# Substitutions in a minibinder against a YokU family protein

The target was a YokU family protein from Bacillales.

Target sequence: MKCMWCDAEPIRESVKDCYWVAPDGKTAVQILEAPALDCPNCGQYVTESMSQRIEEALYLNDFFALGSKFRYEELINAPRINKFSNKG

Starting minibinder sequence: MSIKELEDKLIEIAKQEPPDSEKVREVLRQIREKFREKYGVSASPSMQLTEPVNKNIRIYINLKFSKGILRVYIFYVNEETDDVKFYVYIISSQ

Structure prediction before any mutation:
């Protein structure tokens, strides 16, 4: 597998803590142990597909009970937002 | 300049909070051009850089390129208090 930035190989699977802006555009969240790749030249980075997964989960999943600092797996496994329950 | 050299320059500028907006934008225009040359407009690469600034502050820089637009968030995280501030830059063209 090659690094998307510098084409170095081999690169390793790893995890990385990262910051994201929540869908309100104003709240920062820290996502712990997000899946990443570890390049000897560029360091660790989150792939495009993992970035999209994180963004989708932040939009679709109910992570408010998790607070602003949570593990990637907690975010991905959080229940989907129930639109009908927001009326109560 | 290479993408790595531009990223290092961006990190150095970001070590002062708030970062000098003109210097940030100048470097980001060059990074956007490098991303456009390497990926075209159809790919959507993203990257996050991190660096300690001092004992209490760590920066995180989230760069996302999509449809020719570079969106960049610079987070300043106080690791003692968990306070976070961030600054947003959107670079589309010169």
């Amino acid at each position: 597998m090659k690094c998307m930035w510098c084409d170095a190989e081999p690169i390793r699977e790893s995890v990385k803590d990262c910051y994201w802006v929540a869908p309100d555009g104003k709240t920062a969240v820290q996502i712990l142990e997000a899946p990443a790749l570890d390049c000897p030249n560029c360091g660790q980075y989150v792939t495009e597909s993992m970035s999209q997964r994180i963004e989708e989960a932040l939009y679709l999943n109910d992570f408010f009970a998790l607070g602003s600092k949570f593990r990637y797996e907690e975010l991905i496994n959080a229940p989907r937002i129930n639109k009908f329950s927001n009326k109560g | 300049m290479s993408i790595k050299e531009l990223e290092d320059k961006l990190i150095e500028i970001a070590k002062q909070e708030p970062p000098d907006s003109e210097k940030v934008r100048e470097v980001l225009r060059q990074i956007r051009e490098k991303f456009r040359e390497k990926y075209g407009v159809s790919a959507s690469p993203s990257m996050q850089l991190t660096e300690p600034v001092n004992k209490n502050i760590r920066i995180y820089i989230n760069l996302k390129f999509s449809k020719g637009i570079l969106r960049v968030y610079i987070f300043y995280v106080n690791e003692e208090t968990d306070d976070v501030k961030f600054y947003v830059y959107i670079i589309s063209s010169q």

All structures and outcomes described here were computed, and none was measured in an experiment.

## Val77Tyr

Val77Tyr, in the binder's third strand, was predicted to bind much more weakly than the starting design, which remained the parent. Valine had rested against target Tyr19, whereas the variant could not be placed reliably. The larger phenol side chain may not have fitted there.

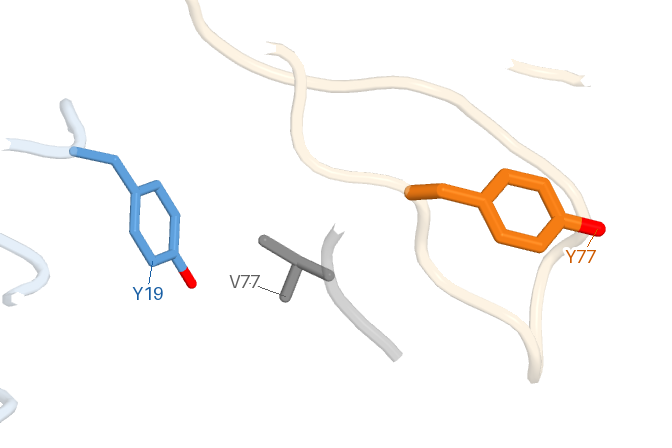
Val77Tyr overlaid on the parent's pose near target Tyr19, with the old side chain gray, the new one orange and target residues blue. Each close-up shows one of several predicted models, with close polar atoms joined by dashes; the text follows the consensus of the predictions, so the two can differ.

## Phe75His

With Phe75His, predicted binding was weaker, and the parent was kept. In the same strand, Phe75 had covered target Tyr19, Trp20, Val21 and Ala28. The variant's pose was uncertain, but a smaller, polar ring probably suited this hydrophobic patch poorly.

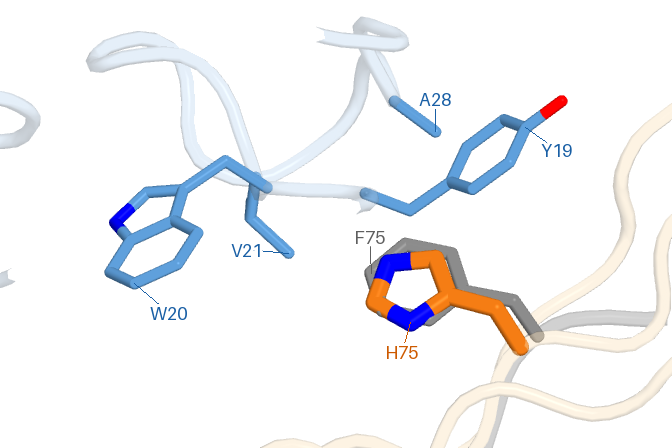
Phe75His with target Tyr19, Trp20, Val21 and Ala28.

## Tyr60Arg

Tyr60Arg was predicted to bind far more weakly and was discarded. Tyr60, in the second strand, had lain against target Tyr19, and no dependable pose emerged without it. A flexible, charged side chain was probably a poor replacement for that contact between rings.

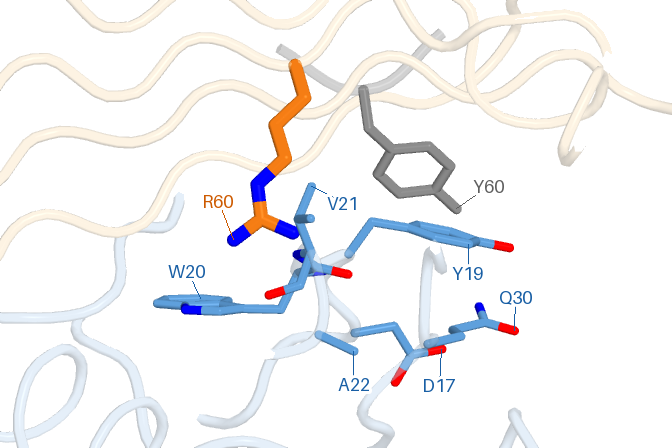
Tyr60Arg overlaid on the parent's pose, near target Asp17, Tyr19, Trp20 and Val21.

## Val88Glu

The Val88Glu variant was predicted to bind more tightly and became the parent. Neither valine nor glutamate at this fourth-strand position touched the target consistently, so the contacts did not explain the gain.

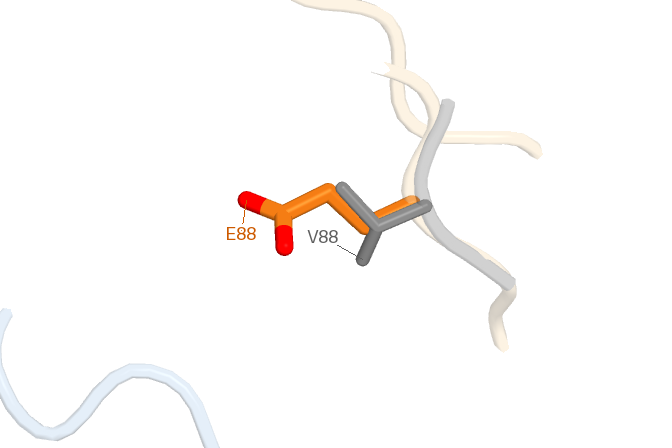
Val88Glu, with no target residue close enough to be drawn.

## Ser44Ala

Ser44Ala also tightened predicted binding and was carried forward. The backbone of this loop residue had hydrogen-bonded to target Glu48, which alanine only grazed. The binder's Gln48 also lost a hydrogen bond to the backbone of target Tyr19. However, binder Lys38, Ala43 and Pro45 gained contacts with target Trp5, Glu48 and Tyr45, respectively, suggesting that the loop and its surroundings had settled more favorably.

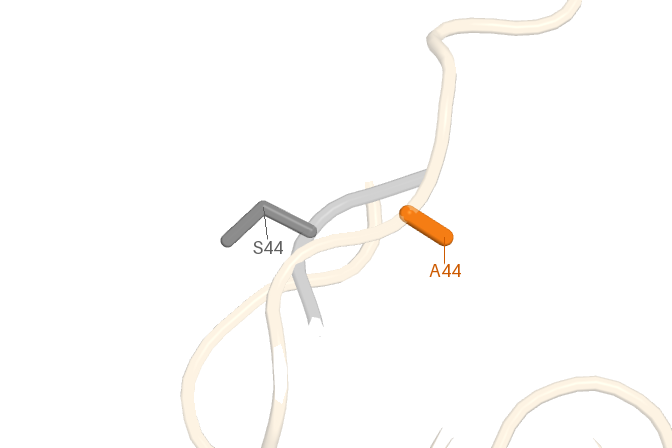
Ser44Ala with the old binder overlaid on the new pose and no target residue close enough to be drawn.

## Gln48Asp

Gln48Asp, in the first strand, was predicted to bind more weakly and was dropped. Glutamine had contacted target Lys16, Cys18 and Val46 and formed a backbone hydrogen bond with target Gln44. Aspartate engaged only Lys16, and binder Asn62 and Val84 lost their contacts with target Tyr19. The shorter, charged side chain probably could not span the same surface.

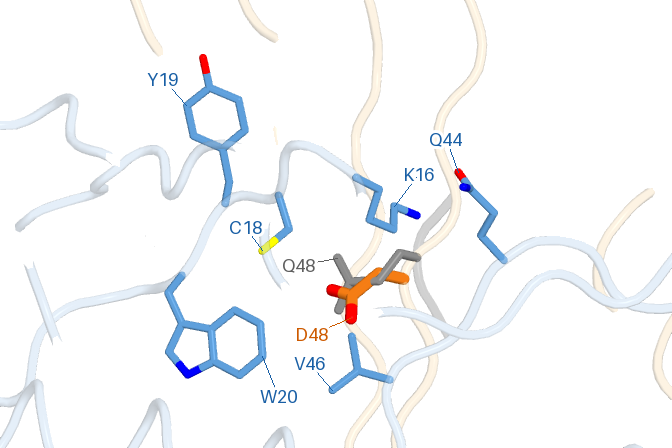
Gln48Asp with target residues including Lys16, Cys18, Gln44 and Val46.

## Met47Tyr

Weaker binding was predicted for Met47Tyr, so methionine stayed. Tyrosine preserved this first-strand position's contact with target Tyr45 and added one with target Trp5. However, binder Lys38 and Tyr39 lost contact with Trp5, and Lys38 lost a salt bridge to target Asp7. The rigid ring may have displaced the binder's second helix from the tryptophan.

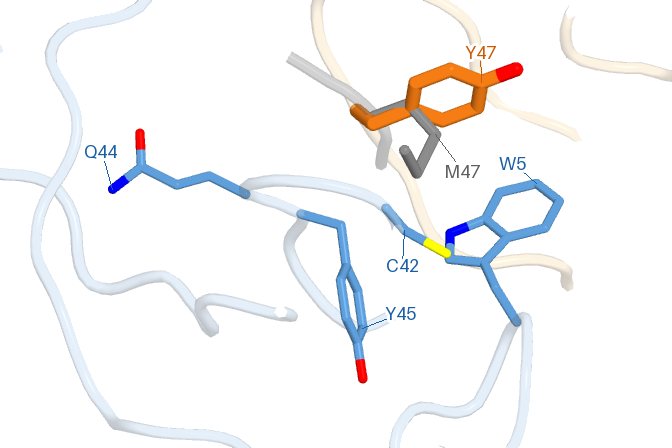
Met47Tyr with target Trp5, Cys42, Gln44 and Tyr45.

## Phe75Leu

Phe75Leu was predicted to bind much more weakly and was not retained. Leucine reached target Val21 but missed Tyr19, Trp20 and Ala28. Farther away, binder Ala43 and Pro45 lost contacts, and Ser46 lost its backbone pairing with target Val46. Together with the histidine result, this suggested that the patch needed a ring both broad and nonpolar.

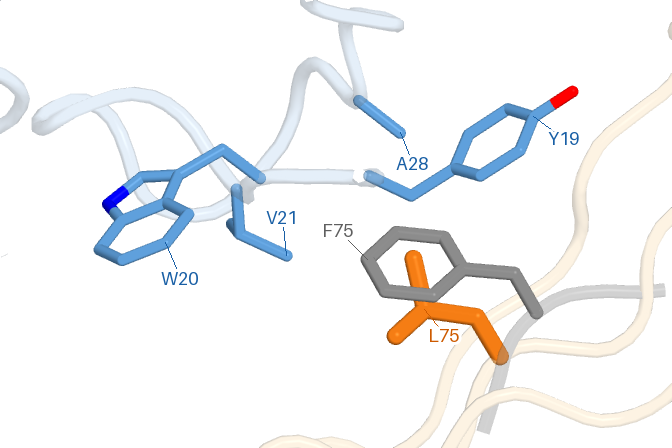
Phe75Leu with target Tyr19, Trp20, Val21 and Ala28.

## Tyr39Phe/Lys64Tyr

The combination Tyr39Phe/Lys64Tyr weakened predicted binding, leaving the parent unchanged. In the second helix, Phe39 lost tyrosine's hydrogen bond to the backbone of target Met4 but lay against Met4 and Trp5. In the second strand, Tyr64 kept lysine's contact with target Trp20 but could not form its salt bridge with target Glu55. Losing that charge pair was a plausible cause, although the trial did not separate the substitutions.

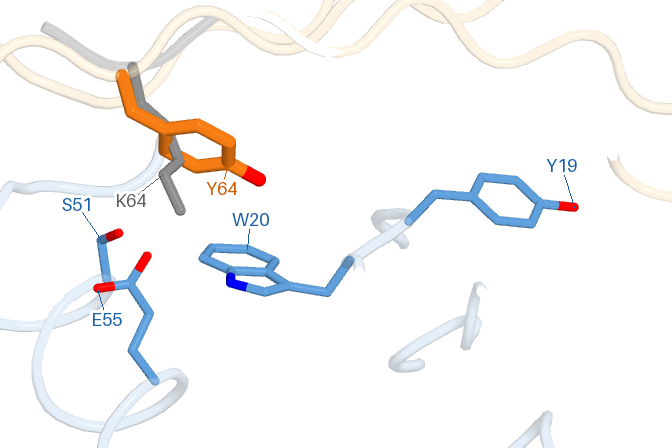
Lys64Tyr with target Tyr19, Trp20, Ser51 and Glu55.

## Phe35His/Phe75Arg

Phe35His/Phe75Arg was predicted to bind far more weakly and was set aside. Phe35, in the second helix, had contacted target Trp5, while Phe75 had covered the patch around target Val21. The variant had no reliable pose. Both substitutions put polar groups at hydrophobic contacts, and their individual effects were unresolved.

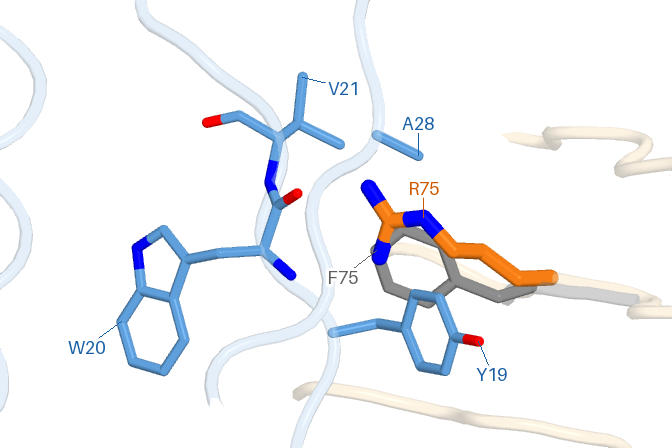
Phe75Arg overlaid on the parent's pose, with target Tyr19, Trp20, Val21 and Ala28.

## Ala44Leu

Ala44Leu left predicted binding essentially unchanged, and the parent kept alanine. Like alanine, leucine only brushed target Glu48. Binder Ile31 gained a contact with target Trp5, while Lys38 and Tyr39 lost theirs and Met47 left target Tyr45. The extra bulk in the loop brought no apparent net benefit.

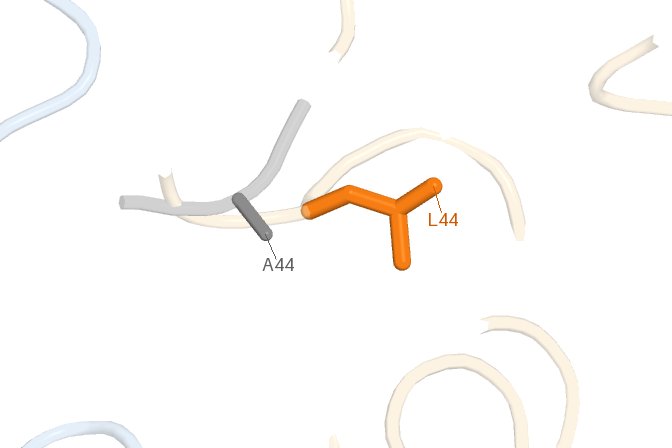
Ala44Leu, with no target residue close enough to be drawn.

## Tyr60Arg in the Val88Glu/Ser44Ala parent

Tyr60Arg, tested in the updated parent, was again predicted to bind much more weakly and was rejected. As before, replacing the ring that met target Tyr19 left the pose uncertain, supporting a preference for an aromatic residue here.

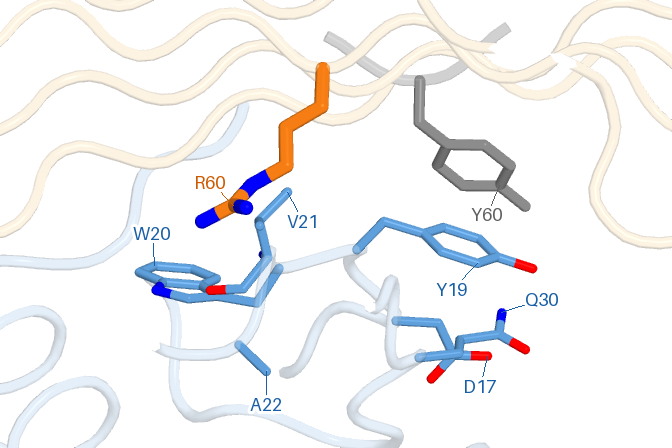
Tyr60Arg overlaid on the parent's pose, near target Asp17, Tyr19, Trp20 and Val21.

## Phe75His in the Val88Glu/Ser44Ala parent

In this background, Phe75His greatly weakened predicted binding, and phenylalanine was retained. Histidine contacted target Tyr19 but not Trp20, Val21 or Ala28. Aromatic character alone appeared insufficient without phenylalanine's size and hydrophobicity.

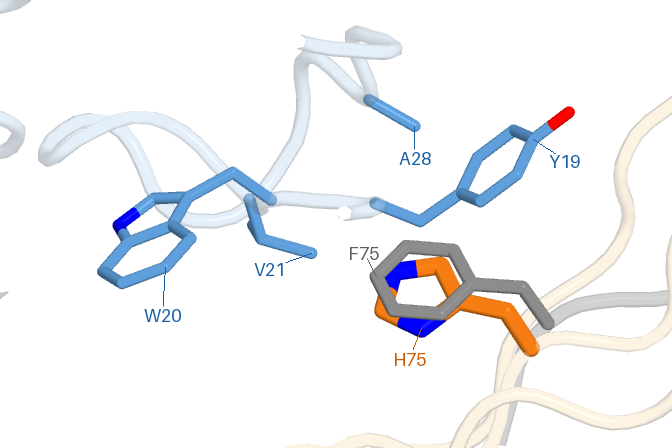
Phe75His with target Tyr19, Trp20, Val21 and Ala28.

## Phe86Ser

The Phe86Ser variant was predicted to bind far more weakly and was discarded. From the fourth strand, Phe86 had rested on target Val21, Lys26 and Ala28, whereas serine made no lasting contact. Binder Val84 also lost target Tyr19 and Ala28, suggesting that the ring helped hold this part of the strand against the target.

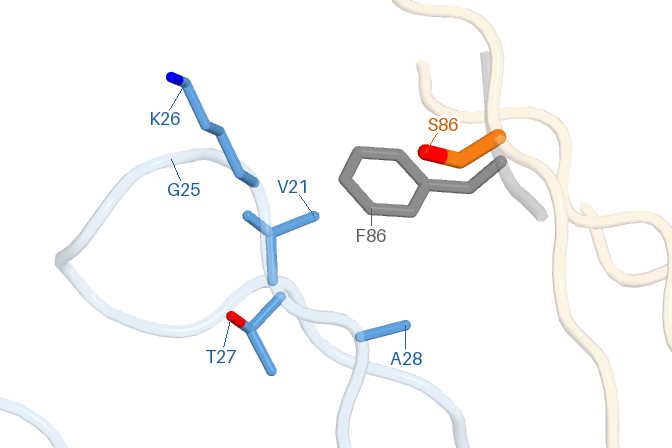
Phe86Ser with target Val21, Gly25, Lys26, Thr27 and Ala28.

## Pro45Phe

Pro45Phe was predicted to bind more weakly than the parent, which was kept. Proline had touched target Met4 and Tyr45, while phenylalanine met Trp5 and Glu48 instead. Binder Ala43 lost target Glu48, and binder Ser46 lost its backbone hydrogen bond with target Val46. Proline's constrained ring may have shaped the loop for entry into the first strand.

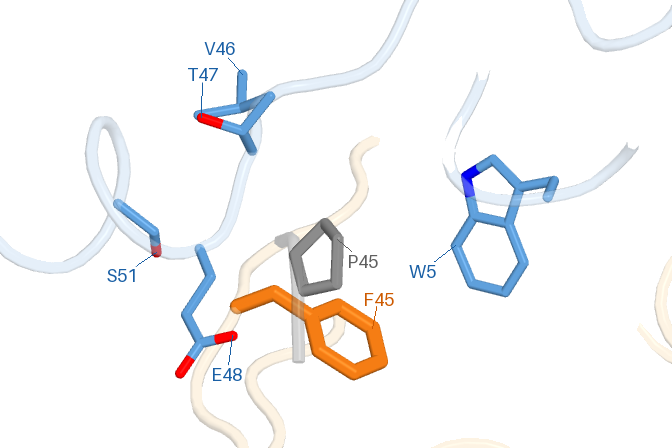
Pro45Phe with the old binder overlaid on the new pose, near target Trp5, Val46, Thr47, Glu48 and Ser51.

## Lys64Arg

Tighter binding was predicted for Lys64Arg, which became the parent. Lysine had contacted target Trp20 and formed a salt bridge with target Glu55. Arginine kept the bridge and lay against target Ser51 and Glu55. Its broad guanidinium group probably fitted the target's helix better while preserving the charge that tyrosine had lacked.

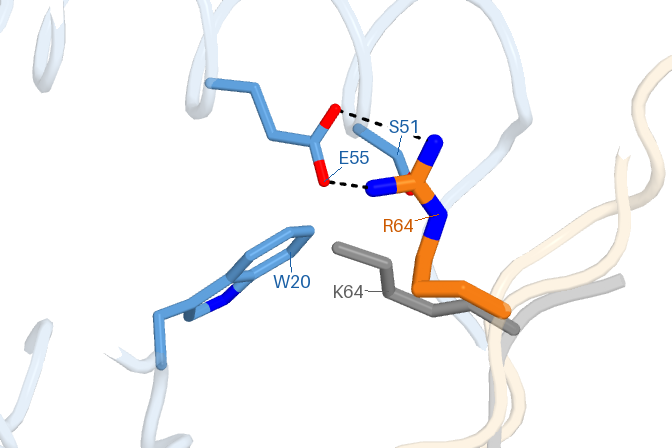
Lys64Arg with target Trp20, Ser51 and Glu55.

## Gln48Asn

Gln48Asn was predicted to bind more weakly and was not adopted. Asparagine contacted target Lys16 and Cys18 and made a backbone hydrogen bond to Lys16, but lost target Val46 and the backbone pairing with target Gln44. Because both aspartate and this neutral amide fell short, side-chain length seemed to matter here.

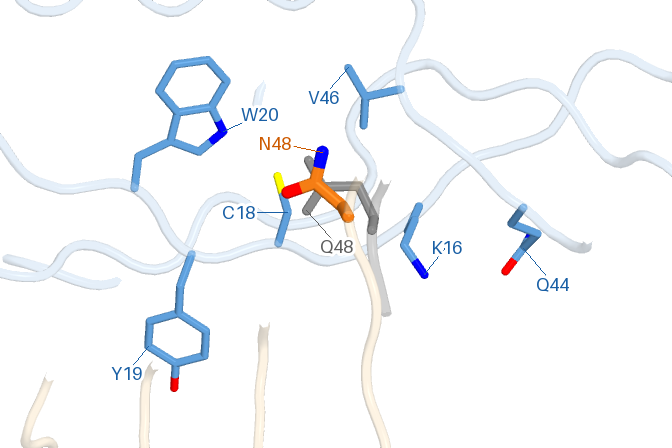
Gln48Asn with target residues including Lys16, Cys18, Gln44 and Val46.

## Ser46Ala

With Ser46Ala, predicted binding weakened, so serine stayed. Alanine maintained the first strand's backbone hydrogen bond with target Val46, but binder Gln48 traded target Gln44 and Val46 for Tyr19, and binder Val84 lost Tyr19. The hydroxyl may have helped position the strand, although its hydrogen bond to target Ser51 appeared only in some designs and not in this parent.

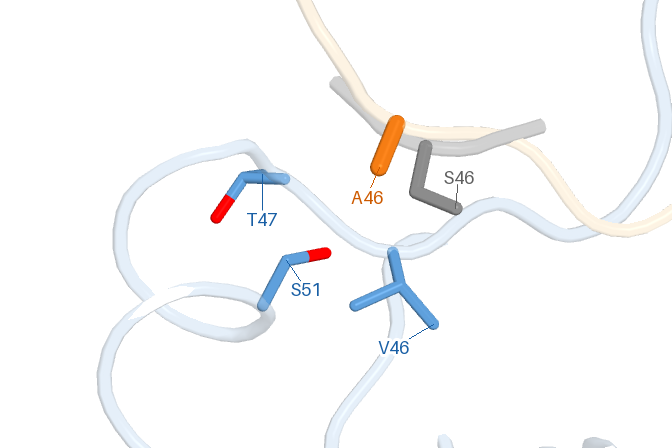
Ser46Ala with target Val46, Thr47 and Ser51.

## Tyr39Phe/Ala43Ser

Tyr39Phe/Ala43Ser was predicted to bind more tightly, and both substitutions were kept. Phe39 again exchanged a hydrogen bond to the backbone of target Met4 for nonpolar contact with that residue, while staying on Trp5. In the loop, Ser43 touched target Glu48 as alanine had, and binder Ser46 gained a contact with target Trp20. Neither substitution could be credited alone, but the result suggested that Lys64Tyr had been the liability in the earlier pairing with Tyr39Phe.

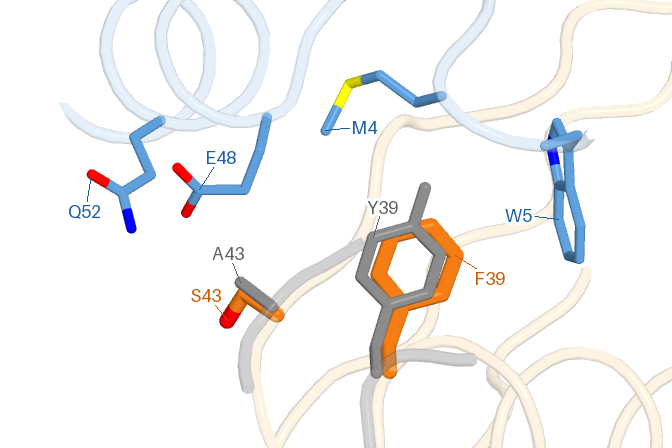
Tyr39Phe/Ala43Ser with target Met4, Trp5, Glu48 and Gln52.

## The resulting design

The best design carried Tyr39Phe/Ala43Ser/Ser44Ala/Lys64Arg/Val88Glu. It was predicted to bind much more tightly than the starting design, and its interface was modelled with confidence.

Final sequence: MSIKELEDKLIEIAKQEPPDSEKVREVLRQIREKFREKFGVSSAPSMQLTEPVNKNIRIYINLRFSKGILRVYIFYVNEETDDVKFYEYIISSQ

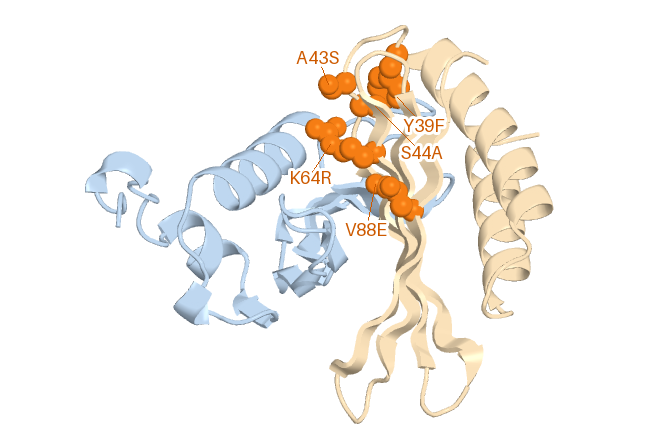
The final complex, with the target pale blue, the binder pale orange and side chains that differ from the start as orange spheres.

## What the predictions favor

The predictions favored close hydrophobic coverage of target Tyr19, Trp20, Val21 and Ala28. On the binder, this meant phenylalanine at 75 and 86, tyrosine at 60 and a compact valine at 77. The smaller or more polar replacements tried at the aromatic positions, and tyrosine at 77, generally brought large predicted losses.

Along the binder's first strand and the preceding loop, the models favored Pro45, Ser46, Met47 and Gln48, with backbone pairing to target Val46 and Gln44. They argued against aromatic rings at 45 or 47, alanine at 46 and shorter side chains at 48. Alanine was preferred to serine at 44, and leucine added nothing.

At the edges, the predictions favored a positive charge at binder position 64 facing target Glu55, with arginine ahead of lysine. Binder Phe35, Lys38 and Phe39 surrounded target Trp5, although Phe39 was favored only together with Ser43. Glutamate at binder position 88 was also preferred, for reasons the contacts did not reveal.